# A Minibinder on the Helical Surface of a Veillonella DUF4315 Protein

The surface covered by the binder is a largely helical stretch of a DUF4315 family protein from Veillonella, where nonpolar side chains and threonines lie among charged residues. A 79-residue minibinder rests its second and third helices against it. All structures here are computed, and each effect on binding is a model's judgement of the predicted interface, not a measurement.

Target sequence: MARPQTMASLEAKEELTLKQIQELEEKLRAKKAQLKKVQTQTLTASNKKFKEYGLDLKNAALAVGIAETIATLIKEGTTSIEEIEAMGSTVLQKEREAAAINTAASTEEHE

Starting binder: PSEAEQRAELDRLVAVAERAIRDAQAAETPSEDQLADLMPSRVYLIGFVASSTSPELRERGMDVLRQLFKAYKEAARRA

Backbone model:
């Protein structure tokens, strides 16, 4: 027969459990903040890319016009979501490569 | 911008796009740079079509967009 737990033992278990709950709540809060930061960074990066081409998506009429133009091209079979994603991936990859080169060059120049 | 200013801008975008198309079509094995040259023209023409107030100029832009997507697909197949 298992020995009954003492009141002190039960209190220690309660404290440990409450501490573990608090730690999980802190981790959840941190993960939610991290998720929000990533989502904001993605939206900011996308908007910056459009602005580099002179397209400010805060302009609702422009944003709708772009969406309608792209939707028309997809509907008529001129392009597809897959082809558009491939194009975007190529541009993003070239930008990552260019950024790495510029960072390396700046570091050497300052030393 | 006026319709005349829009027409001039479209003419400029089309000239760049048509050159990129010709270069990609002439190459037996298109280079990575030639494929890349087709990409900015598509973005700029989408932006033009999205913002133009002229149905005529929008349709001209759409026609060139169709050519650019076709040219890219054909050139990528050969690369």
């Amino acid at each position: 027969m298992a020995r009954p737990q003492t009141m002190a033992s039960l209190e220690a278990k309660e404290e440990l459990t409450l501490k573990q709950i608090q730690e999980l709540e802190e981790k959840l809060r941190a993960k939610k903040a991290q998720l929000k930061k990533v989502q904001t960074q993605t939206l900011t990066a996308s908007n910056k890319k459009f602005k580099e081409y002179g397209l400010d998506l805060k302009n609702a009429a422009l944003a709708v016009g772009i969406a309608e133009t792209i939707a028309t091209l997809i509907k008529e079979g001129t392009t597809s979501i897959e082809e558009i994603e491939a194009m975007g991936s190529t541009v993003l990859q070239k930008e990552r490569e260019a950024a790495a080169i510029n960072t390396a060059a700046s570091t050497e120049e300052h030393e | 911008p006026s319709e005349a200013e829009q027409r001039a801008e479209l003419d400029r975008l089309v000239a760049v796009a048509e050159r990129a198309i010709r270069d990609a079509q002439a190459a037996e094995t298109p280079s990575e740079d030639q494929l890349a040259d087709l990409m900015p023209s598509r973005v700029y023409l989408i932006g033009f079509v999205a913002s133009s107030t002229s149905p005529e100029l929008r349709e001209r832009g759409m026609d060139v967009l169709r050519q650019l997507f076709k040219a890219y697909k054909e050139a990528a197949r050969r690369a």

Every replacement is in the binder, and each mutant is compared with the parent sequence, the best design up to that point.

## 1. Met39Ile/Ala50Ser/Arg66Glu

Met39 lies against target Met87 and Val91, Ala50 against target Gly65 and Ile66, and Arg66 forms a salt bridge with target Glu76. The mutant ranks far lower and is set aside.

Ile39 keeps the methionine's partners. Ser50 hydrogen-bonds to the target's backbone and Thr69, but binder Ile46 loses target Ile70, and Glu66 brings a negative charge near target Glu76. Repulsion and disturbed packing are both plausible causes.

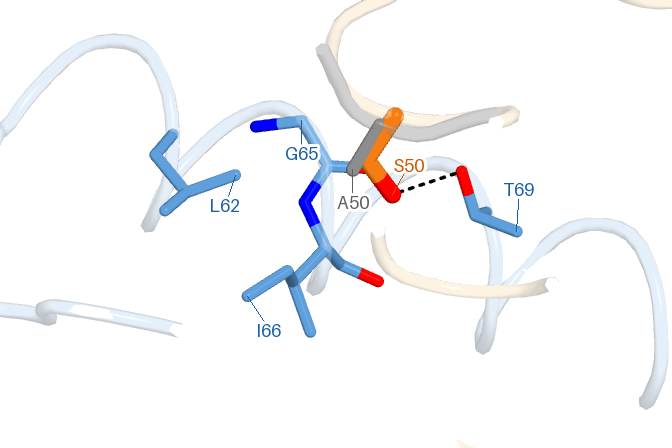
Ala50Ser beside target Leu62, Gly65, Ile66 and Thr69, with the old side chain gray, the new one orange and target residues blue. Here and below, any dashes link polar atoms that lie close in one sampled model; the text follows the consensus of the predictions, so the two can differ.

## 2. Ala36Val/Lys73Arg

Ala36, in helix 2, only grazes target Lys94, while Lys73, in helix 3, brushes target Thr78 and Glu83. The modelled interface improves, and this mutant becomes the parent sequence.

Val36 reaches target Val91 and Lys94, and binder Asp33 gains a salt bridge to that lysine. Arg73 pairs with target Glu83 and hydrogen-bonds to the Thr78 backbone. Added nonpolar contact, charge pairing or both could be responsible.

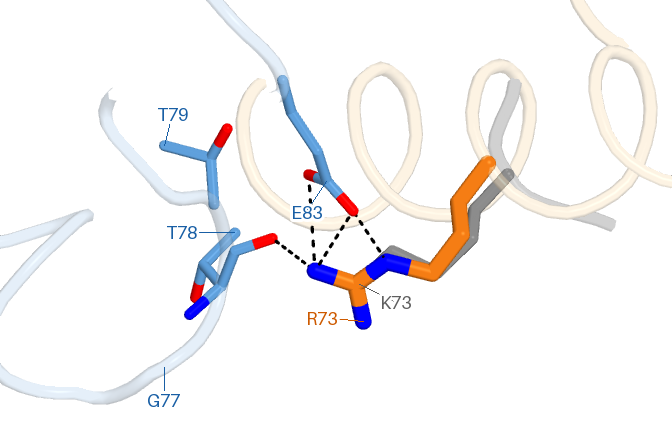
Lys73Arg with target Gly77, Thr78, Thr79 and Glu83.

## 3. Glu32Leu

Glu32 touches target Thr90 and sits near the like charge of target Glu97. The ranking hardly moves, so the parent sequence stays.

Leu32 keeps the Thr90 contact and removes the apparent repulsion, which may cost little at a site where water can screen it.

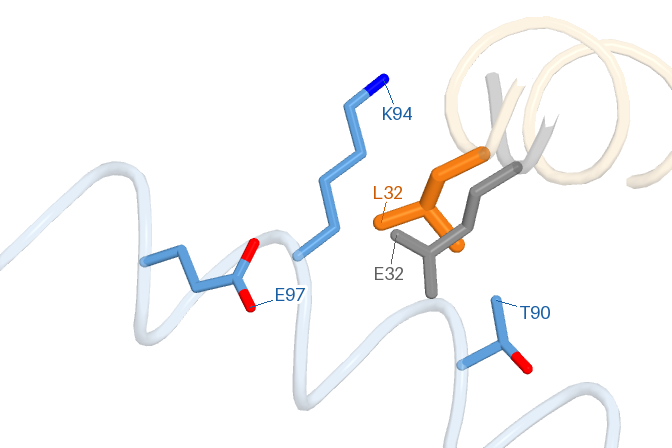
Glu32Leu with target Thr90, Lys94 and Glu97.

## 4. Arg66Asn

Arg66 pairs with target Glu76 and leans on Thr78 in the adjoining loop. The replacement is expected to hurt binding and is dropped.

Asn66 still touches target Thr78 and adds a hydrogen bond to it, but the salt bridge is gone. A short, neutral amide seems a poor substitute for a long cation that reaches the glutamate.

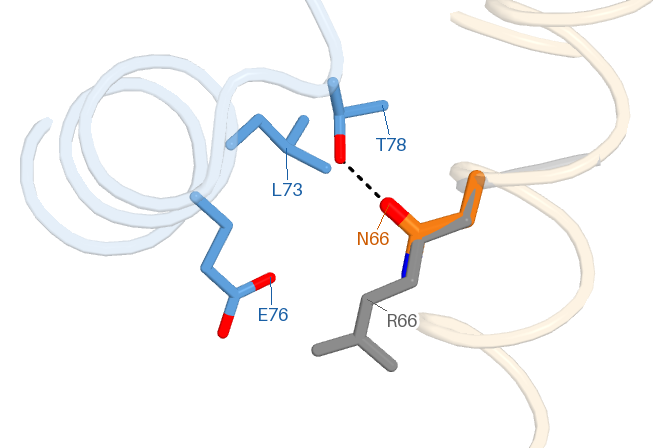
Arg66Asn with target Leu73, Glu76 and Thr78.

## 5. Pro40Asp

Pro40, within helix 2, makes only glancing contact with target Tyr53. Predicted binding is essentially unchanged, and proline stays in the parent sequence.

Asp40 rests against the tyrosine and hydrogen-bonds to it, while binder Val36 loses target Val91. Such small gains and losses may cancel.

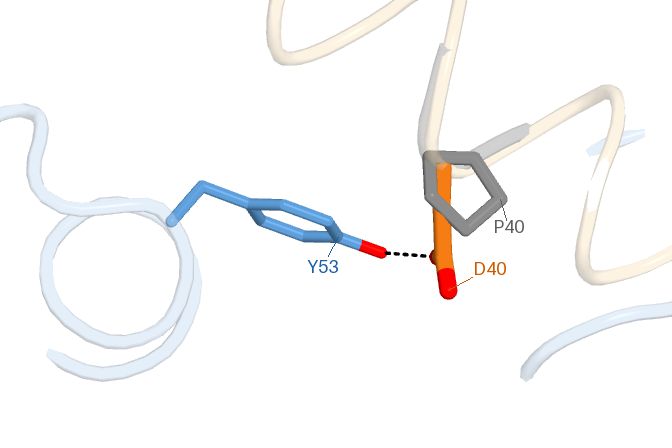
Pro40Asp with target Tyr53.

## 6. Ala76Arg

Ala76, late in helix 3, has no lasting contact with the target. The mutant ranks level with the parent sequence and is not retained.

Arg76 finds no steady partner either, which probably explains the indifference.

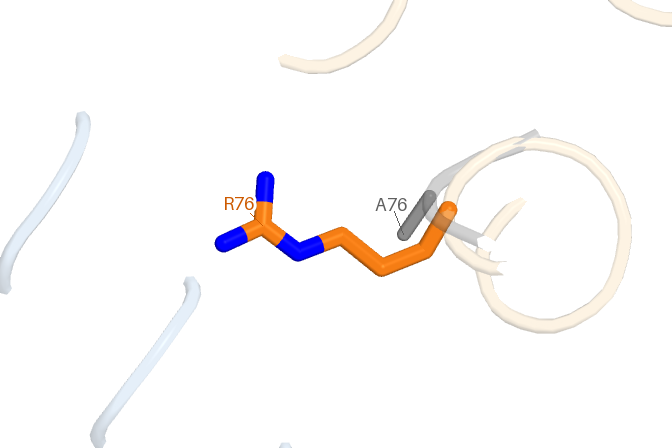
Ala76Arg, with no target residue near enough to draw.

## 7. Ala50Ser/Arg73Ala

Ala50 fits against target Gly65 and Ile66, while Arg73 engages target Glu83 and the Thr78 backbone. The modelled interface deteriorates sharply, and the parent sequence stands.

Ala73 gives up both polar interactions. Ser50 forms the same hydrogen bonds as in mutant 1, and again binder Ile46 loses target Ile70; Val49 also leaves target Thr69. The recurrence suggests that even an added hydroxyl unsettles this close fit, although the lost arginine may contribute.

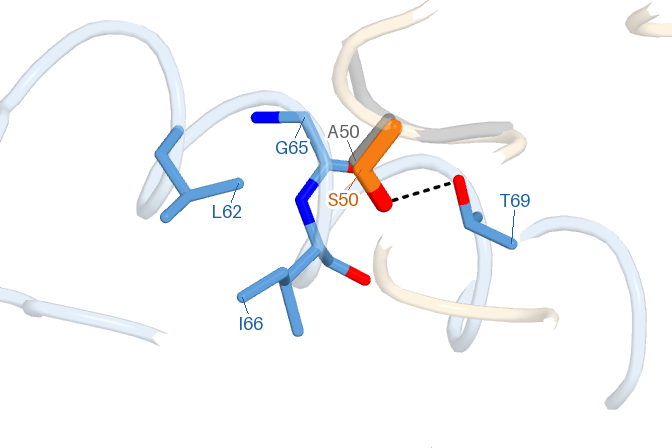
Ala50Ser with target Leu62, Gly65, Ile66 and Thr69.

## 8. Ala4Glu

Ala4 belongs to helix 1 and makes no steady target contact. The replacement is predicted to be neutral and is not carried forward.

Glu4 likewise stays clear of the target, so its charge presumably has nothing there to act on.

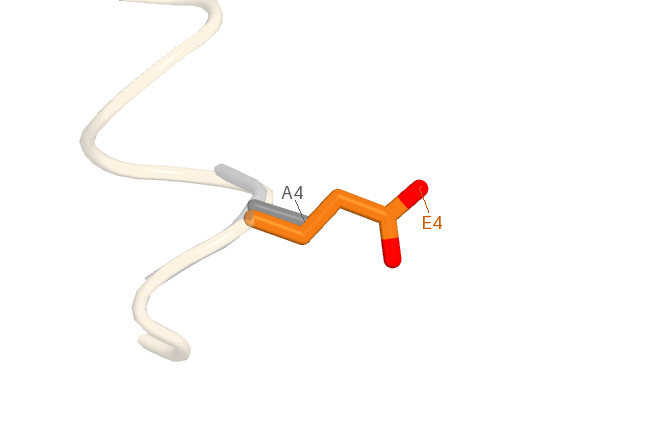
Ala4Glu, with no target residue within drawing range.

## 9. Arg42Ile

Arg42, in helix 2, lies against target Met87. This replacement is predicted to boost binding, and it joins the parent sequence.

Ile42 itself scarcely touches the methionine. Elsewhere, binder Met39 gains target Val91, and Leu65 takes over from Phe69 against target Leu73. The direct contacts do not explain the gain; removing a charge beside a nonpolar patch may let the neighbours settle.

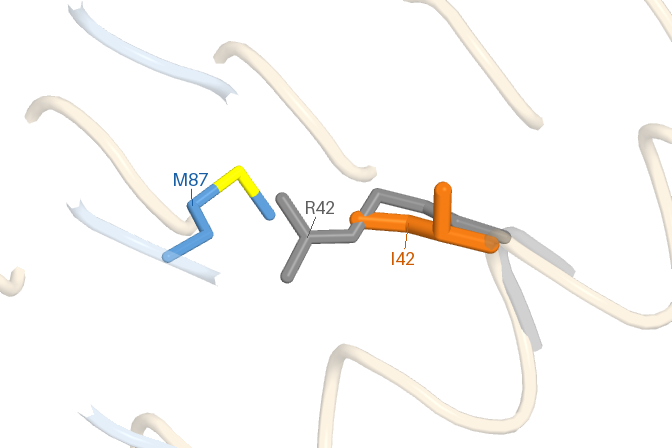
Arg42Ile with target Met87.

## 10. Glu32Leu/Met39Ile/Pro40Asp

Glu32 now touches target Thr90 and Lys94, still near Glu97. Met39 covers target Met87 and Val91, and Pro40 skims target Tyr53. The mutant ranks higher, and all three replacements are carried forward.

Leu32 lies along target Gln93 and Lys94, Ile39 adds target Thr90 to its partners, and Asp40 hydrogen-bonds to target Tyr53. Binder Ile42 settles on target Met87, and Tyr72 hydrogen-bonds to target Thr90. Glu32Leu and Pro40Asp were each neutral in an earlier parent sequence, so the gain may come from Ile39 or from the combination.

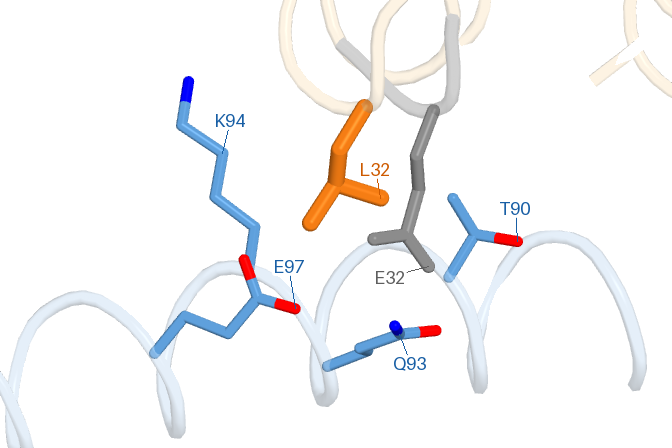
Glu32Leu with target Thr90, Gln93, Lys94 and Glu97.

## 11. Ala50Lys/Leu65Trp/Arg66Lys

Ala50 sits against target Gly65 and Ile66, Leu65 against target Leu73, and Arg66 pairs with target Glu76. Together the replacements are predicted to diminish binding greatly, and none is kept.

Lys50 hydrogen-bonds to target Thr69 and Trp65 spreads onto that residue, while binder Ile46 and Val49 lose their hold on it. Lys66, though still positive, has no steady partner. Crowding and the lost salt bridge probably share the blame.

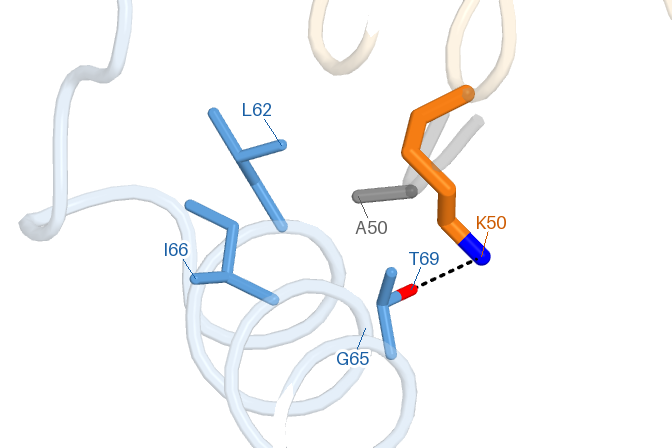
Ala50Lys with target Leu62, Gly65, Ile66 and Thr69.

## 12. Leu35Thr/Ile39Arg/Asp40Ser

Leu35 touches target Thr90, Ile39 spans target Met87, Thr90 and Val91, and Asp40 hydrogen-bonds to target Tyr53. The mutant ranks below the parent sequence, which is retained.

Thr35 loses steady contact, Arg39 lets go of target Thr90, and Ser40 barely reaches the tyrosine. Binder Asp33 and Val36 also release target Lys94. Shorter side chains and a charge on the nonpolar patch appear to loosen this part of helix 2.

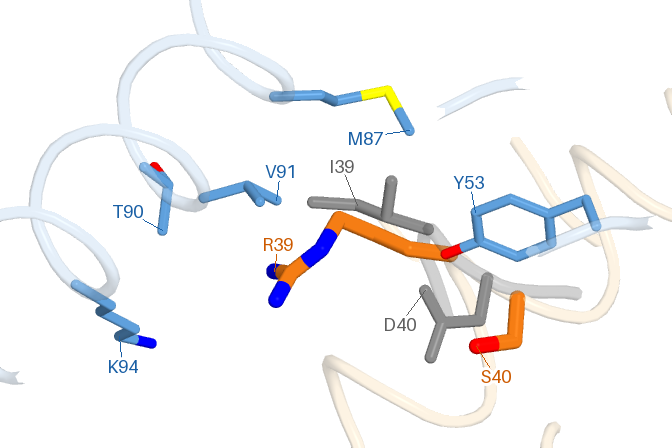
Ile39Arg and Asp40Ser with target Tyr53, Met87, Thr90, Val91 and Lys94.

## 13. Leu35Glu

Leu35 rests on target Thr90. The modelled interface is about as good as before, and the leucine stays.

Glu35 preserves the contact, probably through its methylene groups, which suggests that this position needs reach more than a nonpolar tip.

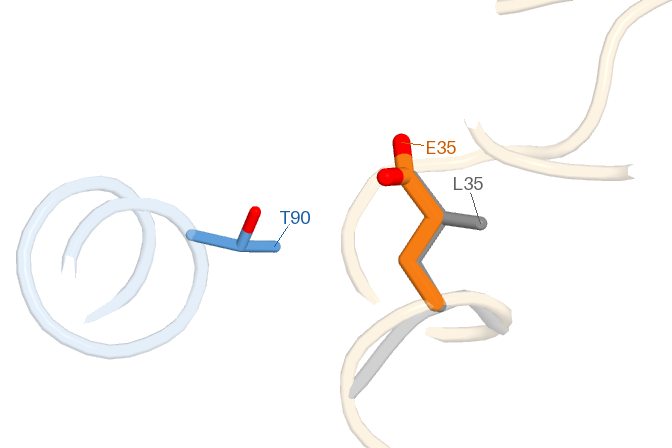
Leu35Glu with target Thr90.

## 14. Leu65Tyr/Phe69Tyr

In helix 3, Leu65 meets target Leu73, and Phe69 nestles against target Thr78, Thr79 and Met87. The mutant ranks far lower and is discarded.

The model cannot place this binder with confidence, so no new contacts can be assigned. Extra bulk or buried hydroxyl groups may be at fault, but the two tyrosines cannot be judged separately.

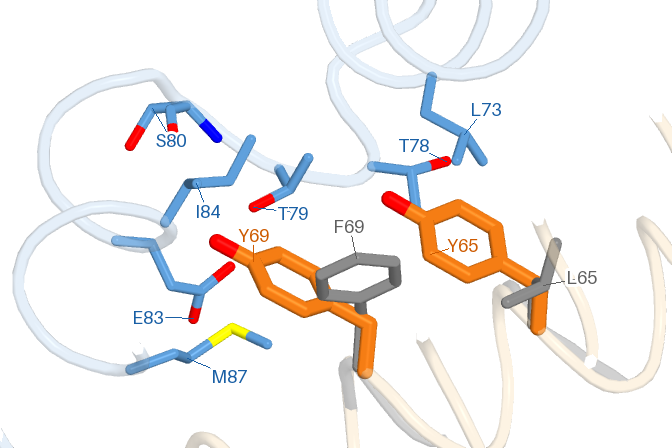
Phe69Tyr and Leu65Tyr, laid onto the earlier design's pose, with target Leu73, Thr78, Thr79, Glu83 and Met87.

## 15. Arg73Lys

Arg73 forms a salt bridge with target Glu83 and a hydrogen bond to the Thr78 backbone. Returning to lysine leaves predicted binding much the same, and the parent sequence keeps arginine.

Lys73 now makes both interactions, so either cation seems to serve. This hints that Ala36Val mattered more in mutant 2, although the surrounding sequence has since changed.

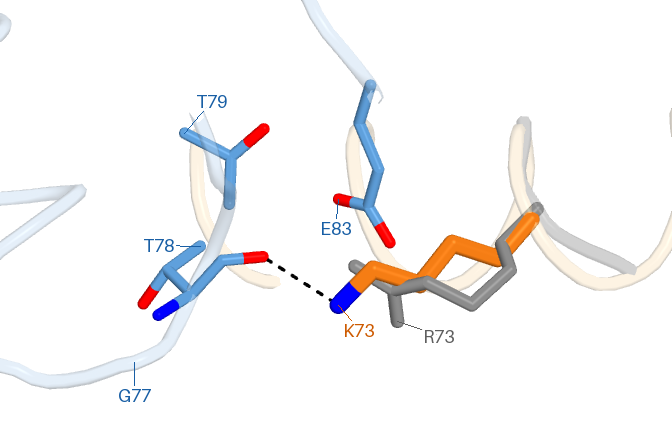
Arg73Lys with target Gly77, Thr78, Thr79 and Glu83.

## 16. Ile39Leu/Asp40Tyr/Tyr72Phe

Ile39 and Tyr72 both touch target Met87 and Thr90, the tyrosine hydrogen-bonding to the latter, while Asp40 hydrogen-bonds to target Tyr53. These replacements are expected to hurt, and the parent sequence is unchanged.

Leu39 and Phe72 keep target Met87 but lose Thr90, and Tyr40 meets target Tyr53 without a hydrogen bond. The missing polar links and the altered branching at position 39 could each contribute.

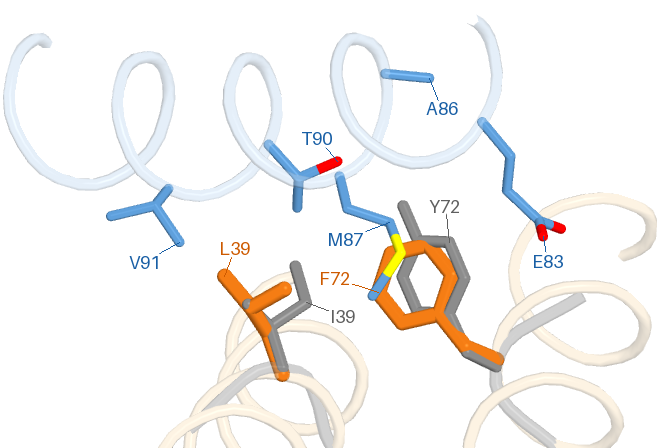
Ile39Leu and Tyr72Phe with target Glu83, Ala86, Met87, Thr90 and Val91.

## 17. Leu35Ile/Val49Phe/Arg66Tyr

Leu35 contacts target Thr90, Val49 contacts target Thr69, and Arg66 pairs with target Glu76. The modelled interface deteriorates, so the mutant is not adopted.

Ile35 only skims its threonine, Phe49 stays on target Thr69, and Tyr66 touches target Thr78 without the salt bridge. Binder Tyr72 also loses its hydrogen bond. In light of mutant 4, the missing arginine is a likely contributor.

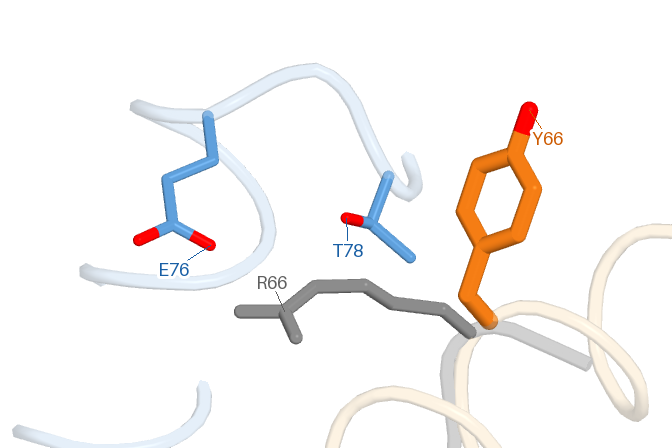
Arg66Tyr with target Glu76 and Thr78.

## What this target wants from a binder

The best design is mutant 10, which carries Glu32Leu/Ala36Val/Met39Ile/Pro40Asp/Arg42Ile/Lys73Arg. It ranks far above the starting binder, and its interface is predicted with confidence.

Final binder: PSEAEQRAELDRLVAVAERAIRDAQAAETPSLDQLVDLIDSIVYLIGFVASSTSPELRERGMDVLRQLFKAYREAARRA

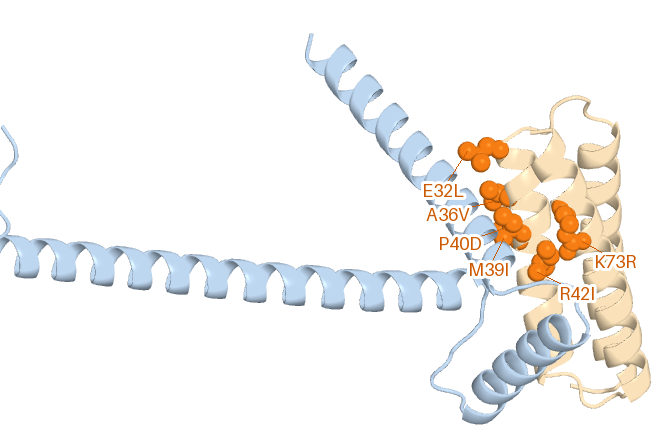
The final complex, with the target pale blue, the binder pale orange and side chains that differ from the start as orange spheres.

On helix 2, the predictions favor aliphatic side chains, Val36, Ile39 and Ile42, over the target's Met87, Thr90 and Val91 patch, with Leu32 and Asp33 at target Lys94. Position 35 accepts leucine or glutamate. Asp40, neutral on its own, joins Val43 and Tyr44 around target Tyr53. Ile46 and Val49 cover target Thr69, and small, nonpolar Ala50 suits the close approach to target Gly65 and Ile66.

On helix 3, they favor Met62 and Leu65 against target Leu73, Phe69 against the target's Thr78 and Thr79 loop, and Tyr72 with its hydroxyl on target Thr90. Target Glu76 appears to need arginine at position 66, whereas target Glu83 accepts arginine or lysine at 73.

The changes to avoid are replacing Arg66, enlarging Ala50 or making it polar, and putting larger aromatics at 65 and 69, although only the Arg66 effect is isolated by a single replacement. Positions 4 and 76, off the interface, offer no predicted gain, and a new hydrogen bond seems worth little when it costs nearby packing or a salt bridge.